# Shaping a minibinder against a ferritin-like diiron protein

The target is a bacterial ferritin-like diiron domain-containing protein, possibly just one domain of it. Its binding site spans helices and neighboring loops, where hydrophobic side chains lie among charged ones.

Target sequence: MNDLRSKLERGWKRLHSVLDPKNQVEKQLLDALQQNYAEEQQVSEVLTKESERIPYAHLRKKLLDIAARERHHAELLAAKIHELGGSLPERATRSHDQREQGNFVTTLDLLELLQEEKEAYVDYLKAAHLAKEAGKTDLTGLLRQIAEEERRHRKELIEVLTKLNPLPTHS

The starting design is a three-helix minibinder of 70 residues: NEELREFAEGVAKLYKLSLKYNIEHDDEYDEEIDARIKRQQKRNRALEAKLIKKYGGADKAYAELARFLQ

Structure prediction before any mutation:
């Protein structure tokens, strides 16, 4: 499963790139941007919803500020998706743990969001690599900048989680 | 009560794993740590579902958890 499978998958990918390299890279880039866009929309919605459940105004403001920056990322991605000739994806409501109908306000939701932000960071770096391969220097820089903002958002989420601390270790 | 304790302990474990991972591997991705976090998330959600069923709703389950934690 390991090393041999990875080598075969890379070899197959290389063959397709050789046959029509720019077209394939641009298709992969468009797919990555669409995925990033959908994730930004969902993260912003979760942050806004969770902020309404936090009784501490300064923590609520931190979540809302992050949500606003995630919406801005979605706007930037939407513009780039359209420049590549793509359309904006729609979110399936039945996927991605749509169990929020129970009005859960828990540390668990924020911890899951923290993990999702880490995955988003990796996804932006992969998208930036694809943009570089496609020769799109401005998009490469934008995606790397958004990746760095995702790291900042994770640090801010860690601060919120620290203040909420799910177990009293001292009280 | 045992289920409340298991849930609280599971959330605390996830909390520690997640914060450590994000602080120490800020710009890195580690498949083993990621898998551990995802397994704990799944376990925590299963315990949450049991508590929700036991207490007759999410609001009631989290009220009991808050009382347990003080």
């Amino acid at each position: 499963m390991n090393d041999l499978r990875s080598k075969l998958e890379r070899g197959w990918k290389r063959l397709h790139s050789v046959l029509d390299p720019k077209n394939q890279v641009e298709k992969q880039l468009l797919d990555a941007l669409q995925q990033n866009y959908a994730e930004e929309q969902q993260v912003s919605e979760v942050l806004t919803k969770e902020s309404e459940r936090i009784p501490y105004a300064h923590l609520r403001k931190k979540l809302l500020d992050i949500a606003a920056r995630e919406r801005h990322h979605a706007e930037l991605l939407a513009a780039k998706i359209h420049e590549l000739g793509g359309s904006l994806p729609e979110r399936a409501t039945r996927s991605h743990d749509q169990r929020e109908q129970g009005n859960f306000v828990t540390t668990l939701d924020l911890l899951e969001l923290l993990q999702e932000e880490k995955e988003a960071y990796v996804d932006y770096l992969k998208a930036a690599h694809l943009a570089k391969e496609a020769g799109k220097t401005d998009l490469t820089g934008l995606l790397r900048q958004i990746a760095e903002e995702e790291r900042r958002h994770r640090k801010e989420l860690i601060e919120v989680l620290t203040k909420l601390n799910p177990l009293p270790t001292h009280s | 009560n045992e289920e409340l304790r298991e849930f609280a302990e599971g959330v605390a474990k996830l909390y520690k794993l997640s914060l450590k991972y994000n602080i120490e591997h800020d710009d890195e991705y580690d498949e083993e740590i990621d898998a551990r976090i995802k397994r704990q998330q799944k376990r925590n959600r299963a315990l949450e579902a049991k508590l929700i069923k036991k207490y007759g709703g999410a609001d009631k389950a989290y009220a009991e958890l808050a009382r347990f934690l003080q």

Binder helix 1 lies against target L108, L111, L114, I158 and L161. The following loop meets target K118, R151 and R154, helix 2 faces the acidic D109, E112 and E119, and helix 3 reaches F104.

All structures and binding outcomes here are computer predictions, not measurements. Each variant is built on the current lead, initially the starting design.

## 1. N22L

With N22L in place, the binder is predicted to underperform the current lead. Binder N22, in helix 1, rests against target L114 and hydrogen-bonds to R154. Leucine cannot form that side-chain bond, which may matter, but the variant has no reliable bound structure to inspect. N22 stays.

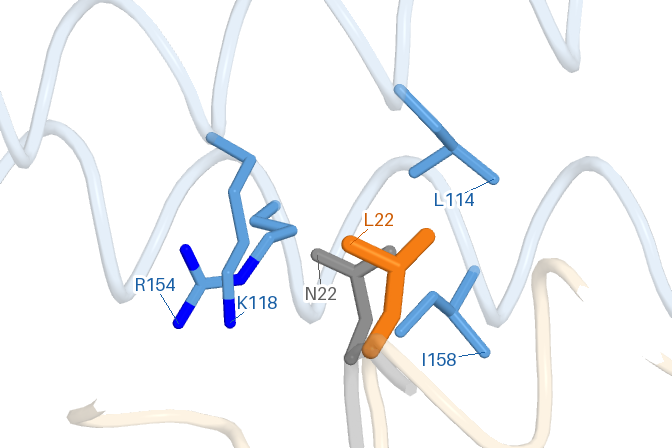
N22L beside target L114, K118, R154 and I158, with the old side chain gray, the new one orange and target residues blue. The close-ups each come from a single predicted structure, whose polar contacts are dashed; the discussion ignores those that don't recur across predictions.

## 2. S18L+K38R

S18L+K38R produces weaker predicted binding. Binder S18, in helix 1, grazes target L111 and L114, while K38, in helix 2, forms a salt bridge with target E119. The variant cannot be placed on the target with confidence. Leucine might crowd the interface, but neither mutation can be blamed separately, and both are dropped.

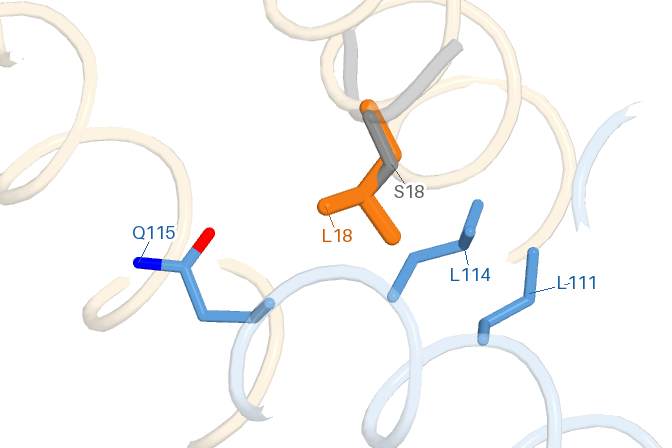
S18L with target L111, L114 and Q115.

## 3. D26V+D34S

Under D26V+D34S, predicted binding is better. In the binder's loop, V26 gives up the aspartate's salt bridges to target R151 and R154, but lies against R151 and keeps the backbone hydrogen bonds to K118 and R154. In helix 2, S34 preserves the hydrogen bond to target Q115 while removing a negative charge near E119.

Binder Y29 also gains contact with target E119, although helix 1 loses some packing. Relief of repulsion is a plausible explanation, but neither mutation is tested alone. This variant becomes the current lead.

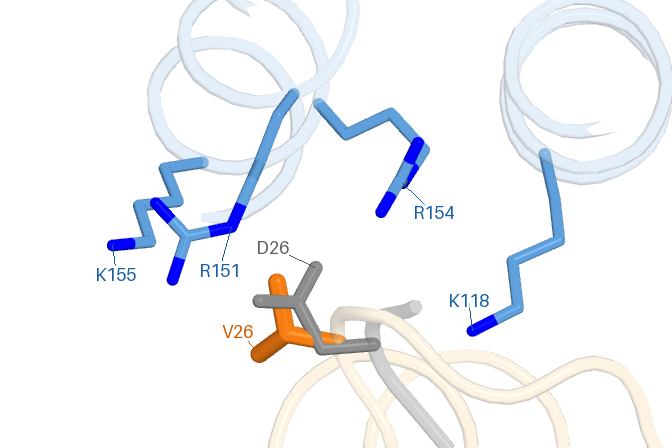
D26V with target K118, R151, R154 and K155.

## 4. S18T

With S18T in place, the modelled binder appears to underperform the current lead. Threonine's extra methyl group turns a glancing contact with target L111 and L114 into fuller packing. Added contact evidently need not help; perhaps a branched side chain fits this helical position poorly. S18 stays.

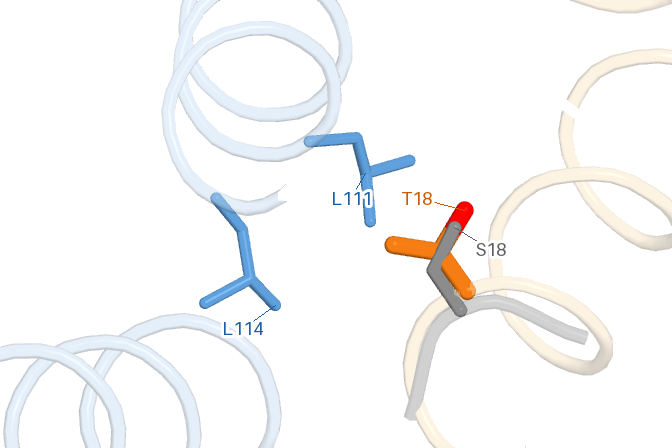
S18T beside target L111 and L114.

## 5. L19I

With L19I in place, the binder is predicted to match the current lead. This helix 1 side chain shifts from target L161 to I158, while binder I23 loses its contact with I158. The result looks like an even exchange of hydrophobic packing, and the mutation is not kept.

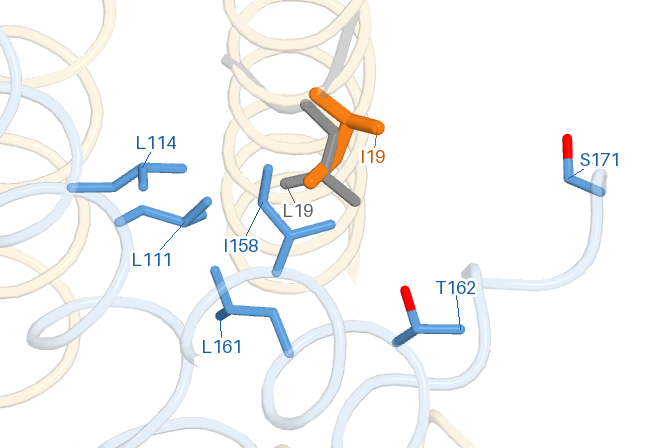
L19I among target L111, L114, I158 and L161.

## 6. R45Q

What R45Q produces is much weaker predicted binding. Binder R45, in helix 2, lies against target L108 and forms salt bridges with D109 and E112. The shorter, neutral glutamine offers only a hydrogen bond to E112. Binder F7 and Q41 also lose their respective contacts with target L108 and E112. This acidic patch seems to need a long, positive partner, and R45 stays.

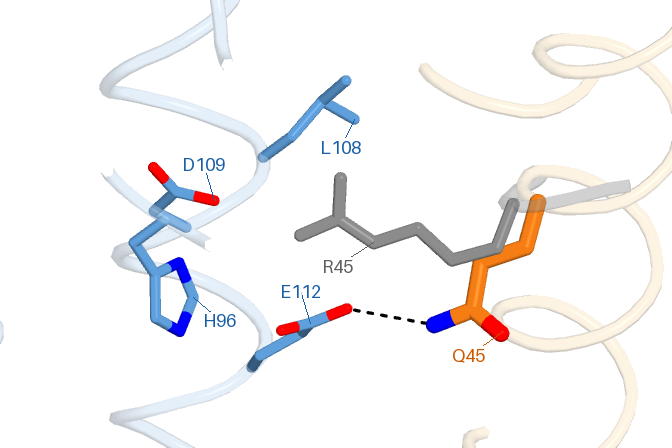
R45Q with target H96, L108, D109 and E112.

## 7. R45K+E48L

Under R45K+E48L, computed binding is far worse. Lysine keeps the salt bridge to target E112 but loses D109 and L108. Further along helix 2, binder E48 only brushes target L108, and its replacement makes no lasting contact. Charge alone may not substitute for arginine's broad guanidinium group, though E48L could share the blame. Neither is kept.

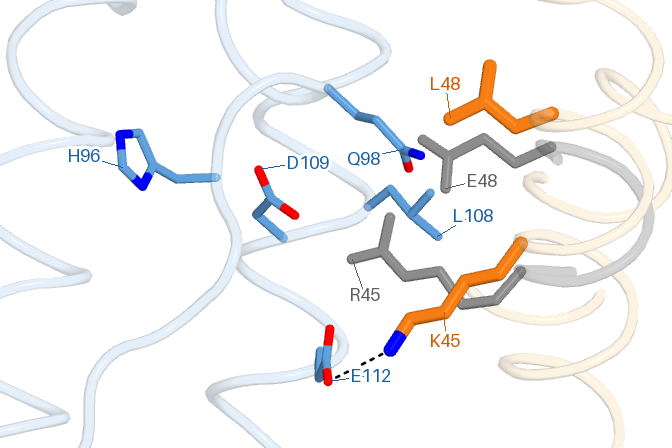
R45K+E48L with target H96, Q98, L108, D109 and E112.

## 8. L19F

With L19F in place, the modelled binder appears to match the current lead. The ring reaches target L114 and I158 as well as L161. Meanwhile, binder F7 and V11 lose target F104, and binder L14 loses target L111, so losses elsewhere may cancel the local gain. L19 stays.

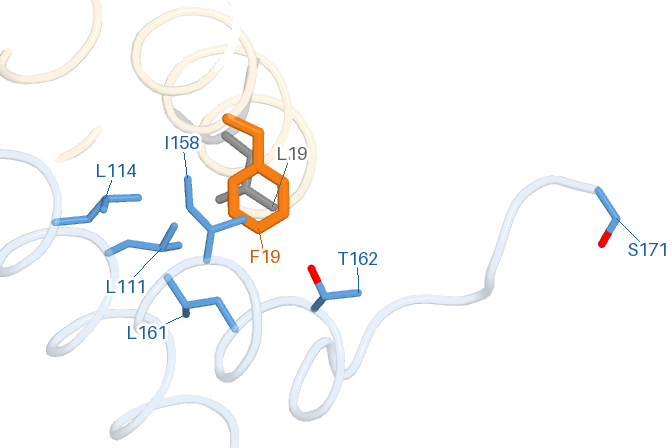
L19F among target L111, L114, I158 and L161.

## 9. N22M

With N22M in place, the binder is predicted to fall far short of the current lead. Binder N22 at this stage sits against target L114 and I158. Methionine adds Q115 and K118, but binder I23 and Y29 lose their respective contacts with target I158 and E119. Together with N22L, this suggests that the position prefers a compact polar group. The mutation is dropped.

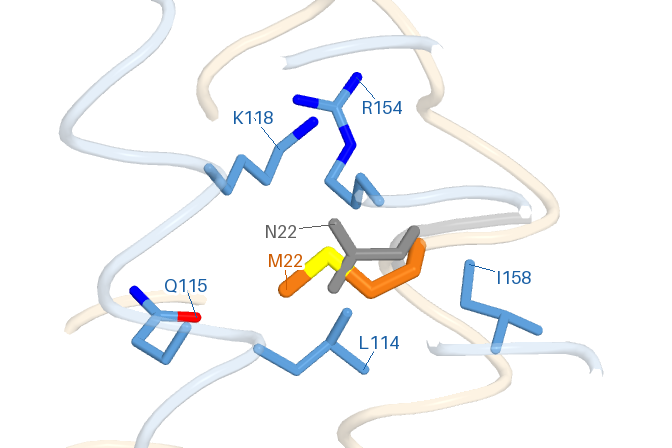
N22M with target L114, Q115, K118, R154 and I158.

## 10. R45S+L69V

R45S+L69V produces weaker predicted binding. Serine retains none of the arginine's contacts with target L108, D109 and E112, and binder Q41 also loses E112. In helix 3, binder position 69 touches target F104 with either side chain. Given R45Q, losing arginine is the likelier cause, although this pair does not isolate it. Both mutations are dropped.

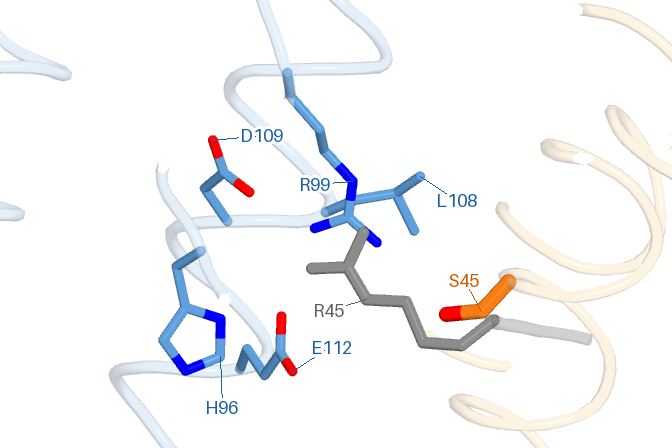
R45S with target R99, L108, D109 and E112.

## 11. N44D

Under N44D, predicted binding is better. The mutation adds a negative charge to binder helix 2 with little change in shape. Both side chains only skim target L108, so the contacts do not explain the gain. N44D joins the current lead.

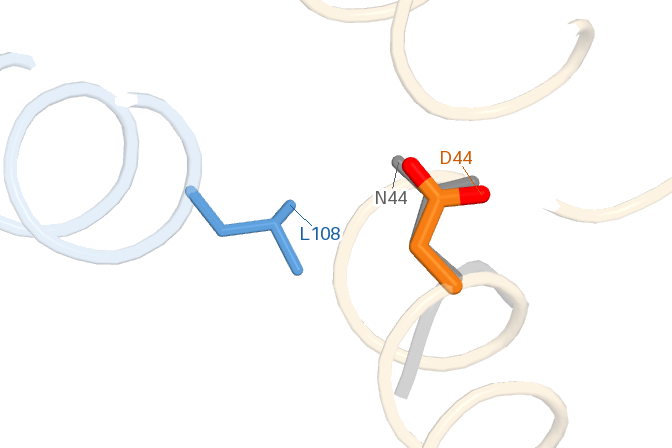
N44D beside target L108.

## 12. I23A

With I23A in place, the modelled binder appears to match the current lead. Shortening this helix 1 side chain removes its contact with target I158, but binder L19 picks up that residue, possibly compensating. The mutation is not carried forward.

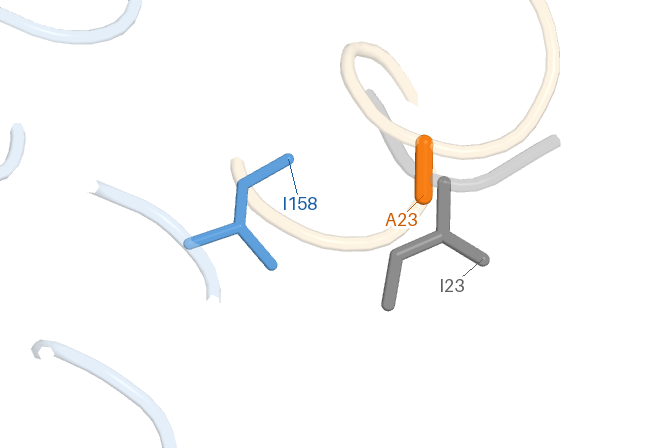
I23A beside target I158.

## 13. S18A

With S18A in place, the binder is expected to underperform the current lead. Alanine touches target L111 and L114 as lightly as serine does, while binder F7 loses target F104. The local contacts offer no clear cause. Since threonine also fares worse, both serine's small size and its hydroxyl may matter. S18 stays.

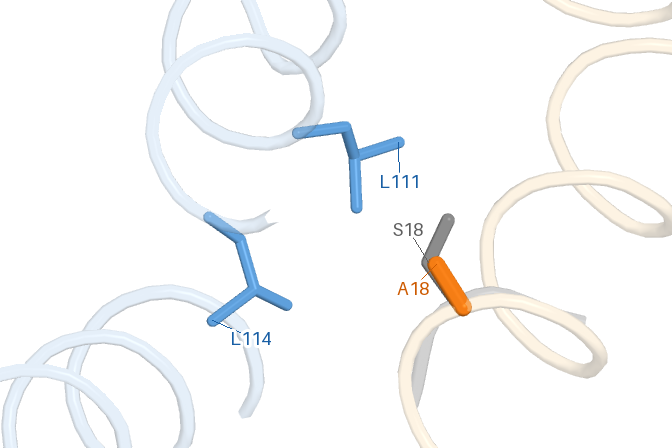
S18A beside target L111 and L114.

## 14. D59N

What D59N produces is tighter predicted binding. Binder D59, in helix 3, sits against the similarly charged target E100. Neutral asparagine instead hydrogen-bonds to the backbone of target N103 and rests on F104, so the gain plausibly comes from exchanging repulsion for a favorable polar contact.

Other contacts shift too: binder N22 regains its hydrogen bond to target R154 and binder D27 meets target Y121, while binder F7 and V11 leave target F104. D59N joins the current lead.

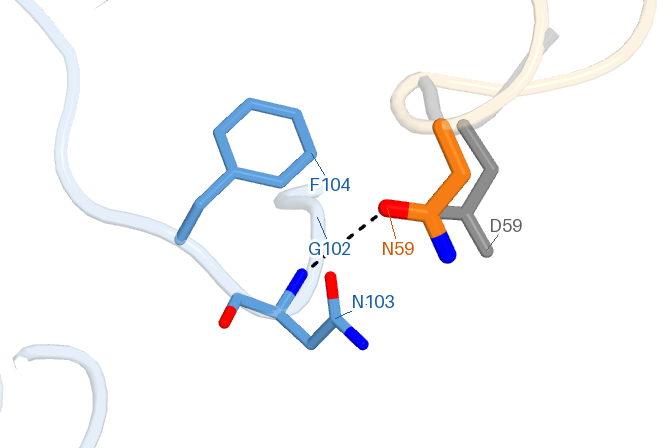
D59N with target G102, N103 and F104, the old binder overlaid on the new pose.

## 15. Q41H

Under Q41H, predicted binding is far worse. Binder Q41, in helix 2, lies against target E112, and histidine reaches L111 as well. Despite further new contacts elsewhere, binder V11 loses target T107 and L108, and binder N22 loses its hydrogen bond to target R154. The rigid ring may disturb how helix 1 sits. Q41 stays.

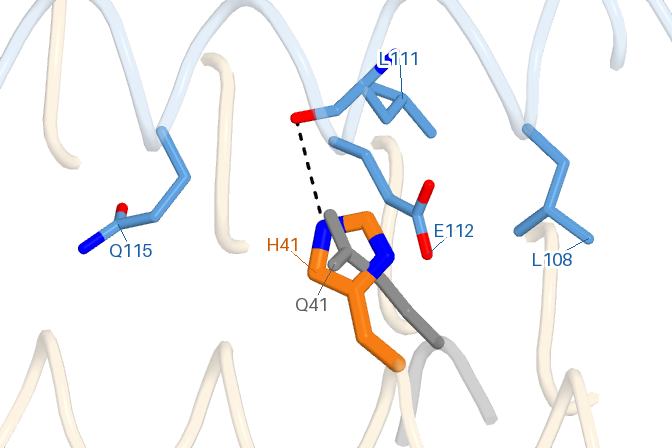
Q41H with target L108, L111, E112 and Q115.

## The final design

The best design carries D26V+D34S+N44D+D59N. It is predicted to bind far better than the starting design, and its interface is modelled with confidence.

Final sequence: NEELREFAEGVAKLYKLSLKYNIEHVDEYDEEISARIKRQQKRDRALEAKLIKKYGGANKAYAELARFLQ

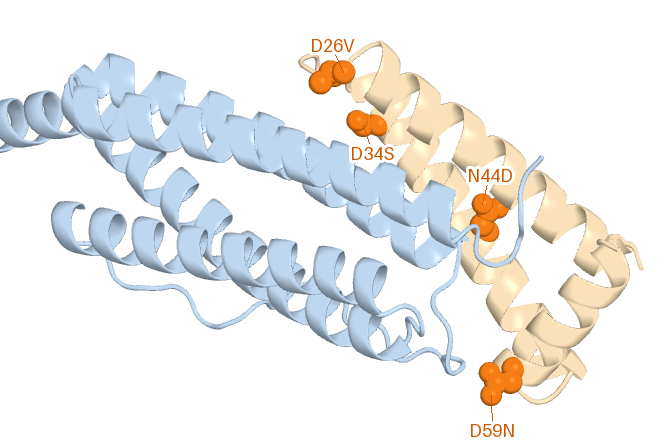
The final complex, with the target pale blue, the binder pale orange and side chains that differ from the start as orange spheres.

## What this target wants from a binder

On binder helix 2, the predictions favor arginine at 45, spanning target L108, D109 and E112, and glutamine rather than histidine at 41. Aspartate is preferred to asparagine at 44, for reasons the contacts leave open. Binder K38 pairs with target E119, though it is never tested alone.

On helix 1, binder F7, V11, L14, Y15 and L19 cover the target's hydrophobic surface. The predictions favor small polar residues beside them, specifically serine at 18 and asparagine at 22. Position 19 tolerates isoleucine or phenylalanine, and 23 tolerates alanine, without gain.

The binder's loop holds target K118 and R154 through backbone hydrogen bonds, which survive valine at 26. Near target acids, the predictions favor neutral hydrogen-bonding side chains: asparagine at binder position 59 and, together with V26, serine at 34.

The predictions argue against replacing binder R45, putting larger hydrophobic residues at 22, or leaving an acid against target E100. They also caution against adding bulk merely to gain contact, since a side chain can touch more of the target while the interface as a whole fares worse.